The binder covers a patch of 5-formyltetrahydrofolate cyclo-ligase, from Gammaproteobacteria, that includes an arginine-rich helix, loops bearing aromatic side chains, and a run of glycines. The binder is a nanobody, and both chains are numbered sequentially, without an antibody numbering scheme. Every structure here, like every rise, fall or standstill in binding, is computed rather than measured.

Target sequence: MSNTVTRRELRTARRQLHPRQQHQHAIQVRQHLSHQCWFLNAQHLAFYWPTDGELDLRPLLQYAHLHGKTCYLPVLKPQHTRWGRGKLWFARYQPGDSVQPNCFGIPEPRSRKFRLPWQLDLILLPLVGFDADAHRLGMGGGFYDRTLAPLQLRHSGRRPHLIGIAHDCQRVGCIVPKPWDIPLDAVVTECRIYCRQSSMRKPLVSYRTTI

Starting nanobody: QVQLVESGGGLVQPGGSLRLSCVASGFTETYSNTYLYGWFRQAPGKEREGLSRIAASSSGGTSYSDSVKGRFTISRDNAKNTVYLQMNSLKPEDTAVYYCARGPGYGEGVEGWDYWGQGTQVTVSS

A model of the two together, with the target as the first chain:
């Protein structure tokens, strides 16, 4: 068993990126994503607002908007603002729209034009850590897993592509997924695209929860 | 070095009040306005339980667990880098070690919190 990496350590690495690196990574991810067929074919796309050193998708959001795509941002559902139980709605957002911070200090659009996860073509998710098989370590609150869980119960109809977005420094050797974790189709970093694979491999370094 | 230090614990009778303080020092992160402070407690033999949290942002947003909503109030004084927990109408079941925490603050569990104080004891008994 190799050394373990905690959520705190991964968030620290992300926070320590120089602003120039953050900008470069945003541009590189935009370049990687803008050429993908599942991005080109998507009409309704959910982004996130970057906080806490997360890779900044706003350049890609602006690009998508200018190319006629409809963009959405997550909003906490009102009845689930209580600590630890929240789910997300996806509210329409255009560059320049007003936003206000939620209970976590994260800007949310004021729009009441919502879409459910199965009404979206592409969902871009933030994460704290990931491995080469696109397993993810989320922020610890379970918001995306709870919000996206109905996708695993639906038998027919379209499904969004679920793409994690990260800096490459957030990569770990192995993550053991929990039964409730929503599988991603890929993770995209400034360096490359890590696609989900059906086969399992055991890397030298694995994830472990701390405190 | 970063540090969280709790104070204000002690012995109090049922129905009484206490105010806990948490002084934060050494935090200079660029993203400090996206961080939360939280209060947790841990009774003997039980898991650490989240009680309340407050955003550092201009919104000042707060959240409370059902077990303390209406009785406890979280507040902060940014000039003093101090977070408070006003505890009213205390009950014997509130007896625990109380911890201050700082981090992104997602979810009820400890995984969303990067830094912890050493704790302060609160005992509610006749």
């Amino acid at each position: 068993m190799s050394n373990t990496v905690t959520r705190r350590e991964l968030r620290t690495a992300r926070r320590q990126l120089h602003p120039r690196q953050q900008h470069q990574h945003a541009i590189q991810v935009r370049q990687h994503l803008s050429h993908q067929c599942w991005f080109l074919n998507a009409q309704h796309l959910a982004f996130y607002w970057p906080t806490d050193g997360e890779l900044d998708l706003r350049p890609l959001l602006q690009y998508a908007h200018l190319h006629g795509k409809t963009c959405y941002l997550p909003v906490l559902k009102p009845q689930h603002t209580r600590w630890g139980r929240g789910k997300l709605w996806f509210a329409r957002y255009q560059p320049g729209d007003s936003v206000q911070p939620n209970c976590f200090g994260i800007p949310e659009p004021r729009s009441r034009k919502f879409r459910l996860p199965w009404q979206l073509d592409l969902i871009l998710l933030p994460l704290v850590g990931f491995d080469a098989d696109a397993h993810r370590l989320g922020m610890g609150g379970g918001f995306y897993d709870r919000t996206l869980a109905p996708l695993q119960l639906r038998h027919s109809g379209r499904r969004p592509h679920l793409i994690g977005i990260a800096h490459d420094c957030q990569r770990v050797g192995c993550i053991v997924p929990k039964p409730w974790d929503i599988p991603l189709d890929a993770v995209v970093t400034e360096c490359r695209i890590y696609c989900r694979q059906s086969s399992m491999r055991k890397p030298l370094v694995s994830y472990r929860t701390t405190i | 070095q970063v540090q969280l230090v709790e104070s204000g614990g002690g012995l109090v009778q049922p129905g009484g009040s206490l105010r806990l303080s948490c002084v934060a020092s050494g935090f200079t992160e660029t993203y400090s306005n996206t961080y939360l402070y939280g209060w947790f407690r841990q009774a003997p033999g039980k898991e650490r339980e989240g009680l309340s949290r407050i955003a550092a942002s201009s919104s000042g947003g707060t959240s409370y667990s059902d077990s303390v909503k209406g009785r406890f109030t979280i507040s902060r004084d940014n000039a003093k880098n101090t977070v408070y927990l006003q505890m009213n109408s205390l009950k014997p079941e509130d007896t625990a070690v109380y911890y201050c925490a700082r981090g992104p603050g997602y979810g009820e569990g400890v995984e969303g919190w990067d830094y912890w104080g050493q704790g302060t004891q609160v005992t509610v008994s006749s």

Each mutant is made from, and compared with, the best design so far, called the parent.

## Mutant 1: T34Y/G105A

What happens with T34Y/G105A, in CDR1 and CDR3? Computed binding goes up sharply, and this mutant becomes the parent. The starting nanobody has no reliable placement on the target. Now binder Tyr34 rests against target Thr51, Gly105, Ile106 and Pro107, while binder Ala105 meets target Phe104 and Ile106. Added nonpolar surface plausibly helps seat the loops, though either swap could be responsible.

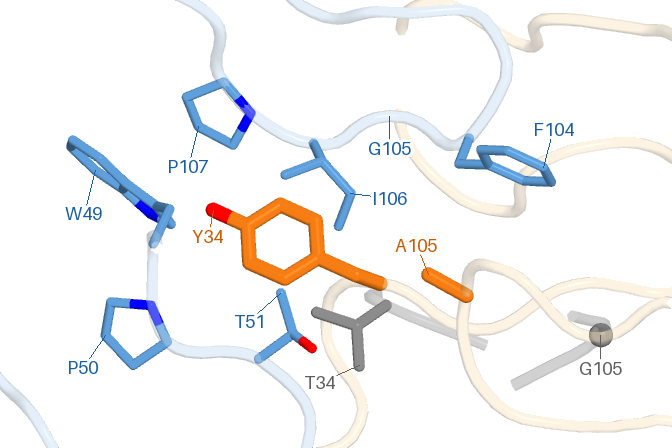
T34Y/G105A near target Thr51, Phe104 and Ile106, with old side chains gray, new ones orange and target residues blue. The close-ups each come from a single predicted structure, whose polar contacts are dashed; the text counts only contacts that most of the models share.

## Mutant 2: L36M/A55W

How does L36M/A55W fare? It underperforms badly in silico and is dropped. In the parent, binder Leu36 and Ala55 both lie against target Phe104, whereas the mutant cannot be placed with confidence. Tryptophan may be too bulky for the alanine's space, but the methionine could also contribute.

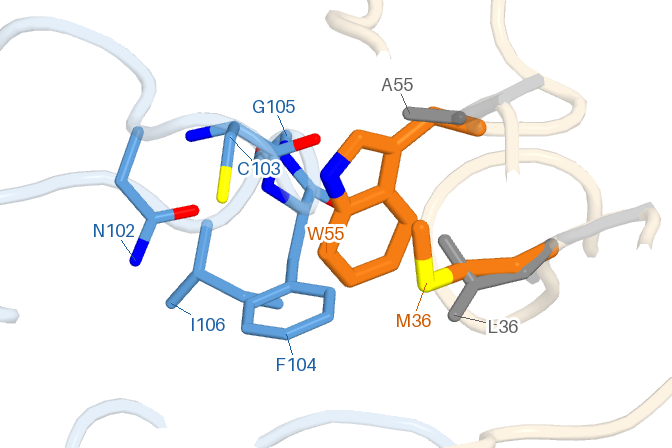
L36M/A55W laid onto the parent's pose, beside target Cys103 and Phe104.

## Mutant 3: G107A/G109Y

What follows when G107A/G109Y replaces a pair of CDR3 glycines? Computed binding goes up, and both swaps are kept. Binder Gly109 only brushed target Gly140. Tyr109 makes a backbone-to-backbone hydrogen bond with it, lies along target Gly140 to Gly142 and hydrogen-bonds to target Arg146. Binder Ala107 adds a light touch on the same loop. Glycines leave the target's backbone exposed, which probably suits such close pairing.

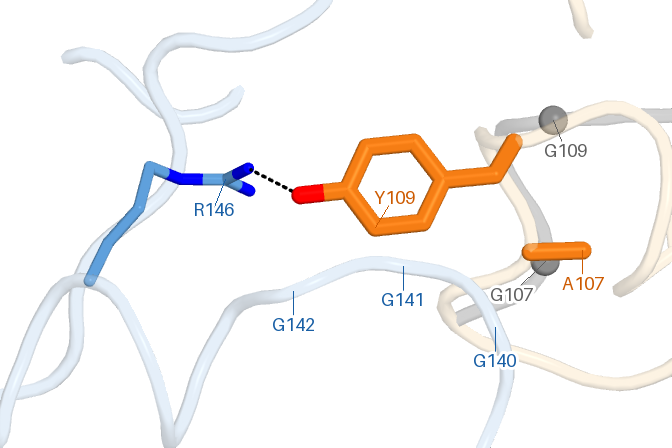
G107A/G109Y with target Gly140 to Gly142 and Arg146.

## Mutant 4: A55P/A107G

Where does A55P/A107G lead? Computed binding goes far down, so the parent stays. Binder Ala55 had touched target Phe104 and Ala107 had grazed the glycine loop, but no dependable pose remains. Since an earlier parent docked with Gly107, suspicion falls more on the proline, which restricts the backbone and removes a hydrogen-bond donor.

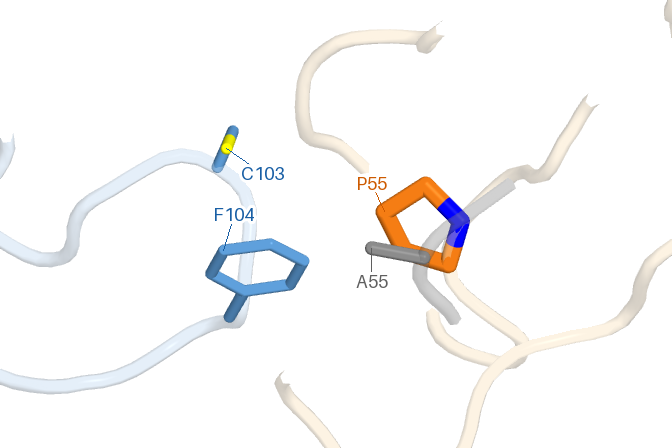
A55P beside target Cys103 and Phe104.

## Mutant 5: Y31H/G112L

What does Y31H/G112L do? The mutant underperforms in silico and is set aside. Binder His31 keeps the tyrosine's contact with target Arg15 but loses Asp52 and Gly53. Binder Leu112 leans on target Arg7 and Gly141, where glycine made only faint contacts. Meanwhile binder Glu108 loses its backbone hydrogen bond to target Gly140, so the new packing may come at the cost of CDR3's alignment.

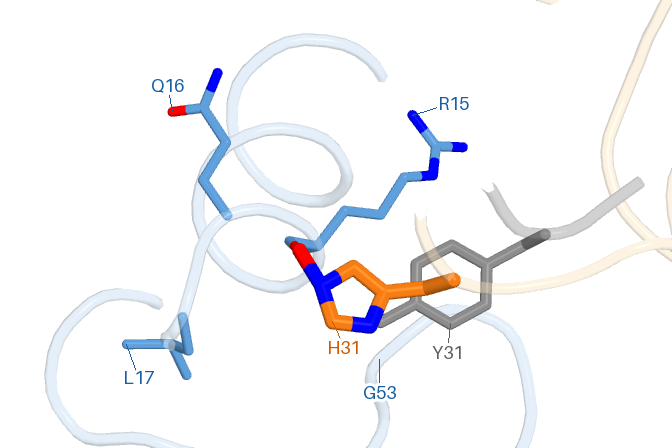
Y31H near target Arg15 and Gly53, with the parent laid onto the mutant's pose.

## Mutant 6: Y34L/Y106L

What if tyrosines become leucines, as in Y34L/Y106L? This mutant outperforms the parent in silico and replaces it. Binder Leu34 retains target Thr51 and Gly105 but lets go of Ile106. Binder Leu106 sits among target Leu76, Phe104, Ile106 and Phe143, as the tyrosine did, without its hydrogen bond to target Asn102. Leucine suits that greasy pocket, and binder Trp113 gains target Trp83, yet the contacts do not clearly explain the gain.

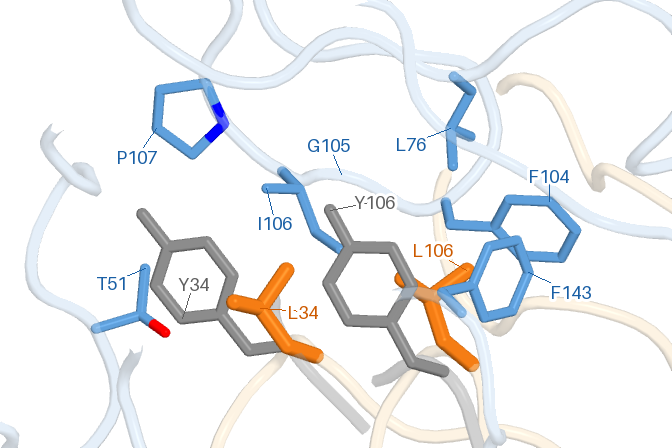
Y34L/Y106L with target Thr51, Leu76, Phe104, Ile106 and Phe143.

## Mutant 7: L34I/L106G

How does L34I/L106G compare? Computed binding goes down, and the leucines stay. Binder Ile34 keeps the existing contacts and adds target Ile106. Binder Gly106, however, loses target Leu76 and Ile106 and only skims Phe104 and Phe143. An emptied hydrophobic pocket is the likelier cause.

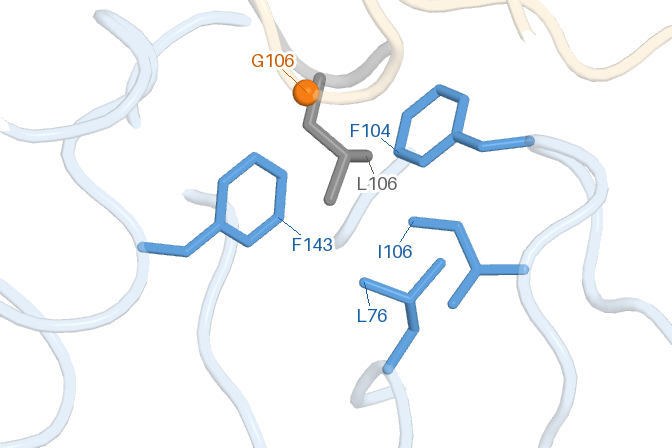
L106G among target Leu76, Phe104, Ile106 and Phe143.

## Mutant 8: R53H/Y109L

What comes of R53H/Y109L? It underperforms by a wide margin in silico and is discarded. Binder His53 keeps target Trp83 and adds Phe104. Binder Leu109 preserves the backbone bond to target Gly140 but no longer covers Gly141 and Gly142. In CDR2, Ala55 also loses target Phe104, and Ser59 its hydrogen bond to target Cys103. The damage may therefore lie in either binder loop.

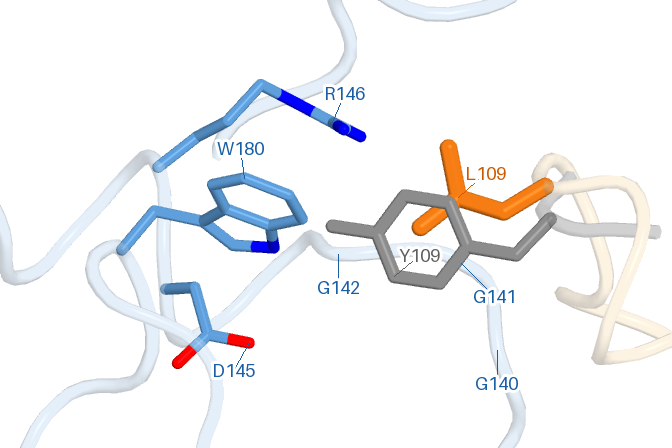
Y109L beside target Gly140 to Gly142 and Arg146.

## Mutant 9: L34I/S57G

Which way does L34I/S57G move computed binding? It goes down, leaving the parent in place. Binder Ser57 had hydrogen-bonded to the backbone of target Cys103, and glycine, lacking a hydroxyl, makes no lasting contact. Binder residue 34 shifts from target Thr51 and Gly105 to Asp52, while binder Ala55 and Leu106 both leave target Phe104. The serine may help hold this region in register.

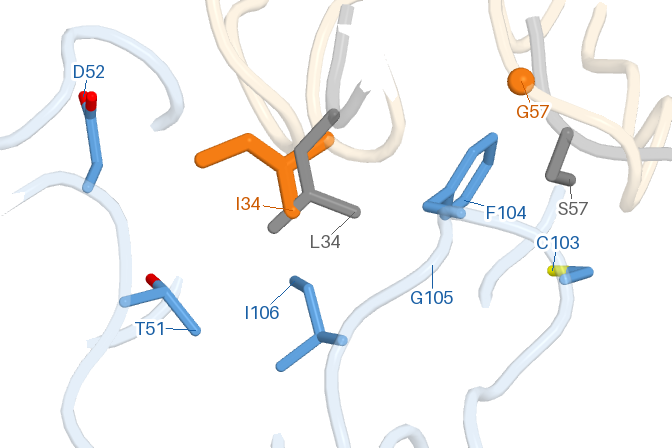
L34I/S57G with target Thr51, Asp52, Cys103 and Phe104.

## Mutant 10: G61W/L106I

What is the effect of G61W/L106I? Computed binding drops steeply, and neither swap is kept. Binder Trp61 lies against target Cys103 and Phe104 but forfeits the glycine's backbone pairing with Cys103. Binder Ile106 keeps target Phe104 and Phe143 and adds Met139, while losing target Leu76 and Ile106. Binder Leu36 and Ala55 slip off Phe104 too. Both a disturbed CDR2 backbone and isoleucine's different branching are plausible causes.

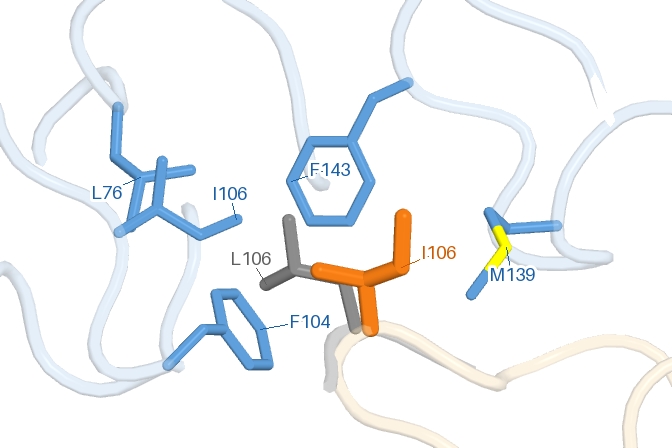
L106I among target Leu76, Phe104, Ile106, Met139 and Phe143.

## Mutant 11: L106Y/Y109K

And L106Y/Y109K? Computed binding stays about level, and the parent is retained. Binder Tyr106 regains the hydrogen bond to target Asn102 while giving up Leu76. Binder Lys109 covers less of the glycine loop than tyrosine but keeps the backbone bond to target Gly140. Unless the swaps offset each other, position 109 does not strictly need a ring.

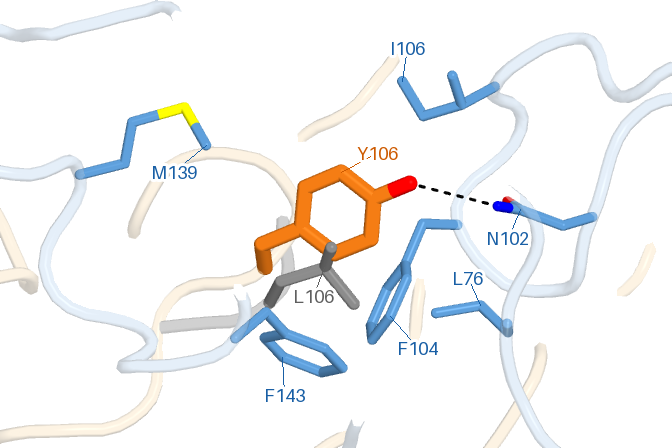
L106Y with target Leu76, Asn102, Phe104 and Phe143.

## Mutant 12: L36F/P104T

How does the design respond to L36F/P104T? It underperforms severely in silico, so the parent stands. Binder Leu36 had met target Phe104, and binder Pro104 target Arg11, but the mutant has no trustworthy pose. Phenylalanine might crowd the target's ring, or losing proline might loosen CDR3.

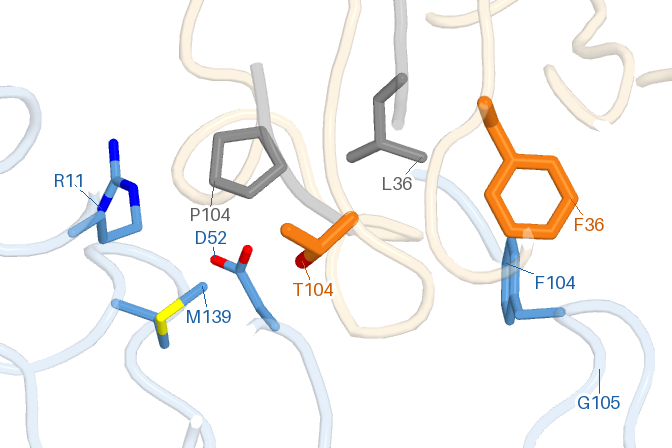
L36F/P104T near target Arg11, Phe104 and Met139.

## Mutant 13: S57F/P104Y

What do the aromatic rings of S57F/P104Y bring? Computed binding goes down heavily, and the pair is rejected. The parent's Ser57 bonds to target Cys103 and its Pro104 rests on target Arg11. With no convincing placement for the mutant, one can only infer that large rings fit poorly at one or both sites.

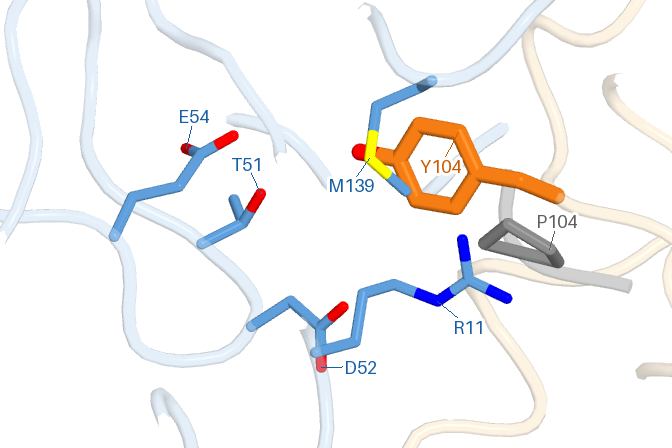
P104Y near target Arg11, Asp52 and Met139.

## Mutant 14: A107I/W113R

Where does A107I/W113R land? It falls far short of the parent in silico and goes no further. Binder Ala107 had skimmed target Gly140 and Gly141, and Trp113 had pressed against target Trp83, but the new arrangement is uncertain. Isoleucine may crowd the glycine loop, and arginine brings positive charge toward an already arginine-rich surface.

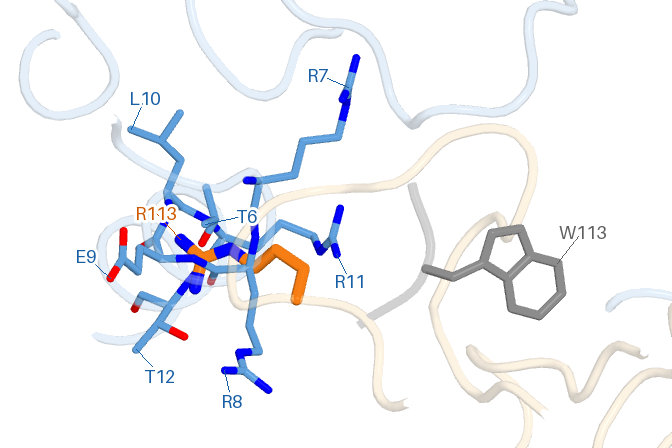
W113R laid onto the parent's pose, near target Arg7, Arg8 and Arg11.

## Mutant 15: E108H/Y109N

What about the neighboring swaps E108H/Y109N? Computed binding goes down a long way, and the parent holds. Binder His108 still touches target Trp83, Gly84 and Gly141, but lacks glutamate's salt bridge to Arg146 and backbone bond to Gly140. Binder Asn109 hydrogen-bonds to target Gly140 without the tyrosine's packing. Losing the negative charge probably matters, although no mutant tests it alone.

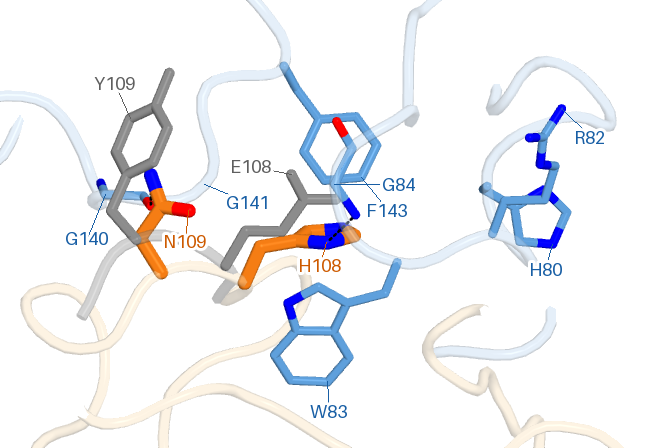
E108H/Y109N with target Trp83, Gly84, Gly140 and Gly141.

## Mutant 16: L34I/A56S

How does L34I/A56S turn out? Computed binding is essentially unchanged, so the parent carries on. Binder Ile34 keeps target Thr51 and Gly105 and adds Ile106, while binder residue 56 makes no stable contact as either alanine or serine. Isoleucine thus seems tolerated, which points to L106G and S57G as the likelier causes of the declines in mutants 7 and 9.

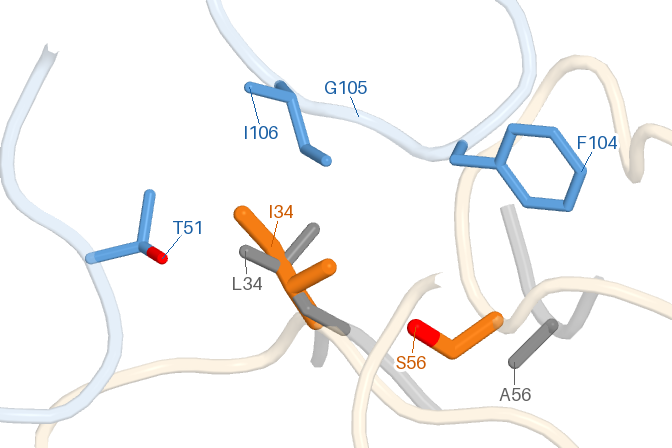
L34I/A56S with target Thr51, Gly105 and Ile106.

## Mutant 17: T62N/A107L

What results from T62N/A107L? The mutant greatly underperforms in silico and is abandoned. Binder Thr62 had only grazed target Thr81 and Phe104, and Ala107 the glycine loop, yet no credible pose survives. This echoes A107I and suggests little room at position 107, though each mutant carries a second swap.

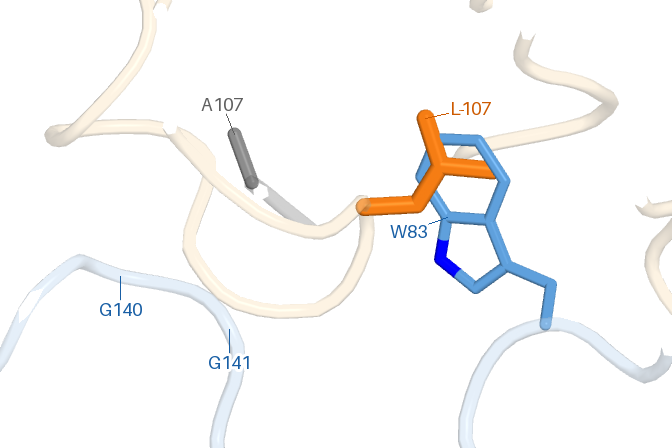
A107L laid onto the parent's pose, near target Trp83, Gly140 and Gly141.

## Mutant 18: E29D/L36S

What does E29D/L36S do in CDR1? Computed binding goes up, and both swaps are adopted. Binder residue 29 has no persistent target contact before or after, and Ser36 only brushes target Phe104, where leucine was packed. Elsewhere, binder Arg53 gains target Phe104, binder Pro104 and Leu106 gain target Met139, and Tyr109 loses target Gly141. A smaller residue 36 may let its neighbors settle closer, though the aspartate's share is unknown.

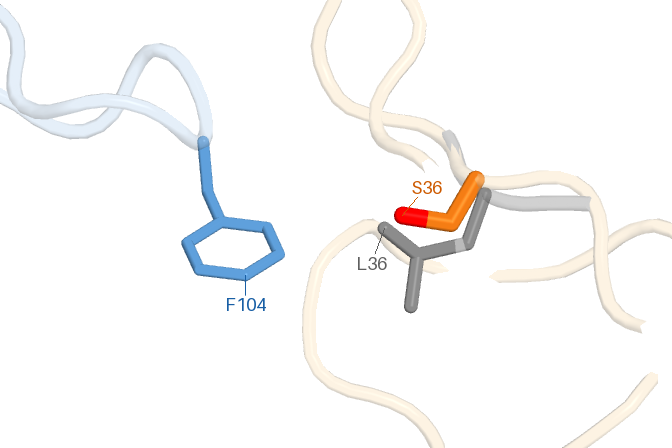
L36S beside target Phe104.

## The resulting design

Mutant 18 is the overall best and far outperforms the start in silico, differing from it by E29D/T34L/L36S/G105A/Y106L/G107A/G109Y. Its interface is predicted with confidence.

Final nanobody: QVQLVESGGGLVQPGGSLRLSCVASGFTDTYSNLYSYGWFRQAPGKEREGLSRIAASSSGGTSYSDSVKGRFTISRDNAKNTVYLQMNSLKPEDTAVYYCARGPALAEYVEGWDYWGQGTQVTVSS

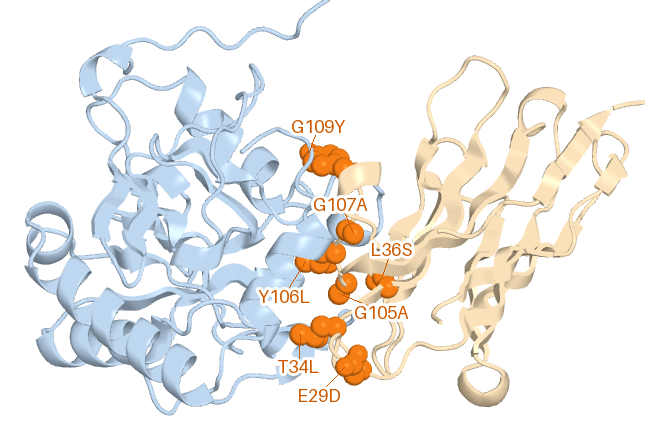
The whole final complex, with the target pale blue, the binder pale orange and side chains that differ from the start as orange spheres.

## What this target wants

The predictions favor a binder that surrounds target Phe104. Leucine at binder position 106 fills the adjoining hydrophobic pocket, with tyrosine apparently tolerated, and leucine or isoleucine at 34 covers target Thr51 and Gly105. Small side chains are favored at binder positions 36 and 55, along with Ser57 and Gly61 to bond with the backbone of target Cys103.

At the target's glycine loop, the predictions favor a small binder Ala107 and backbone pairing through Glu108 and Tyr109. Acidic binder residues answer the target's arginines: Glu108 pairs with Arg146, Asp114 with Arg11, and Asp66 with Arg82 and Arg85, though these aspartates are never varied. Binder Phe40, Arg53 and Trp113 gather around target Trp83, and Pro104 rests on target Arg11 and Met139.

The predictions disfavor bulk at binder positions 36, 55, 57, 61 and 107, glycine or isoleucine at 106, and replacing Pro104, Glu108 or Trp113. Because the swaps all come in pairs, each of these cautions is an inference about a shared outcome.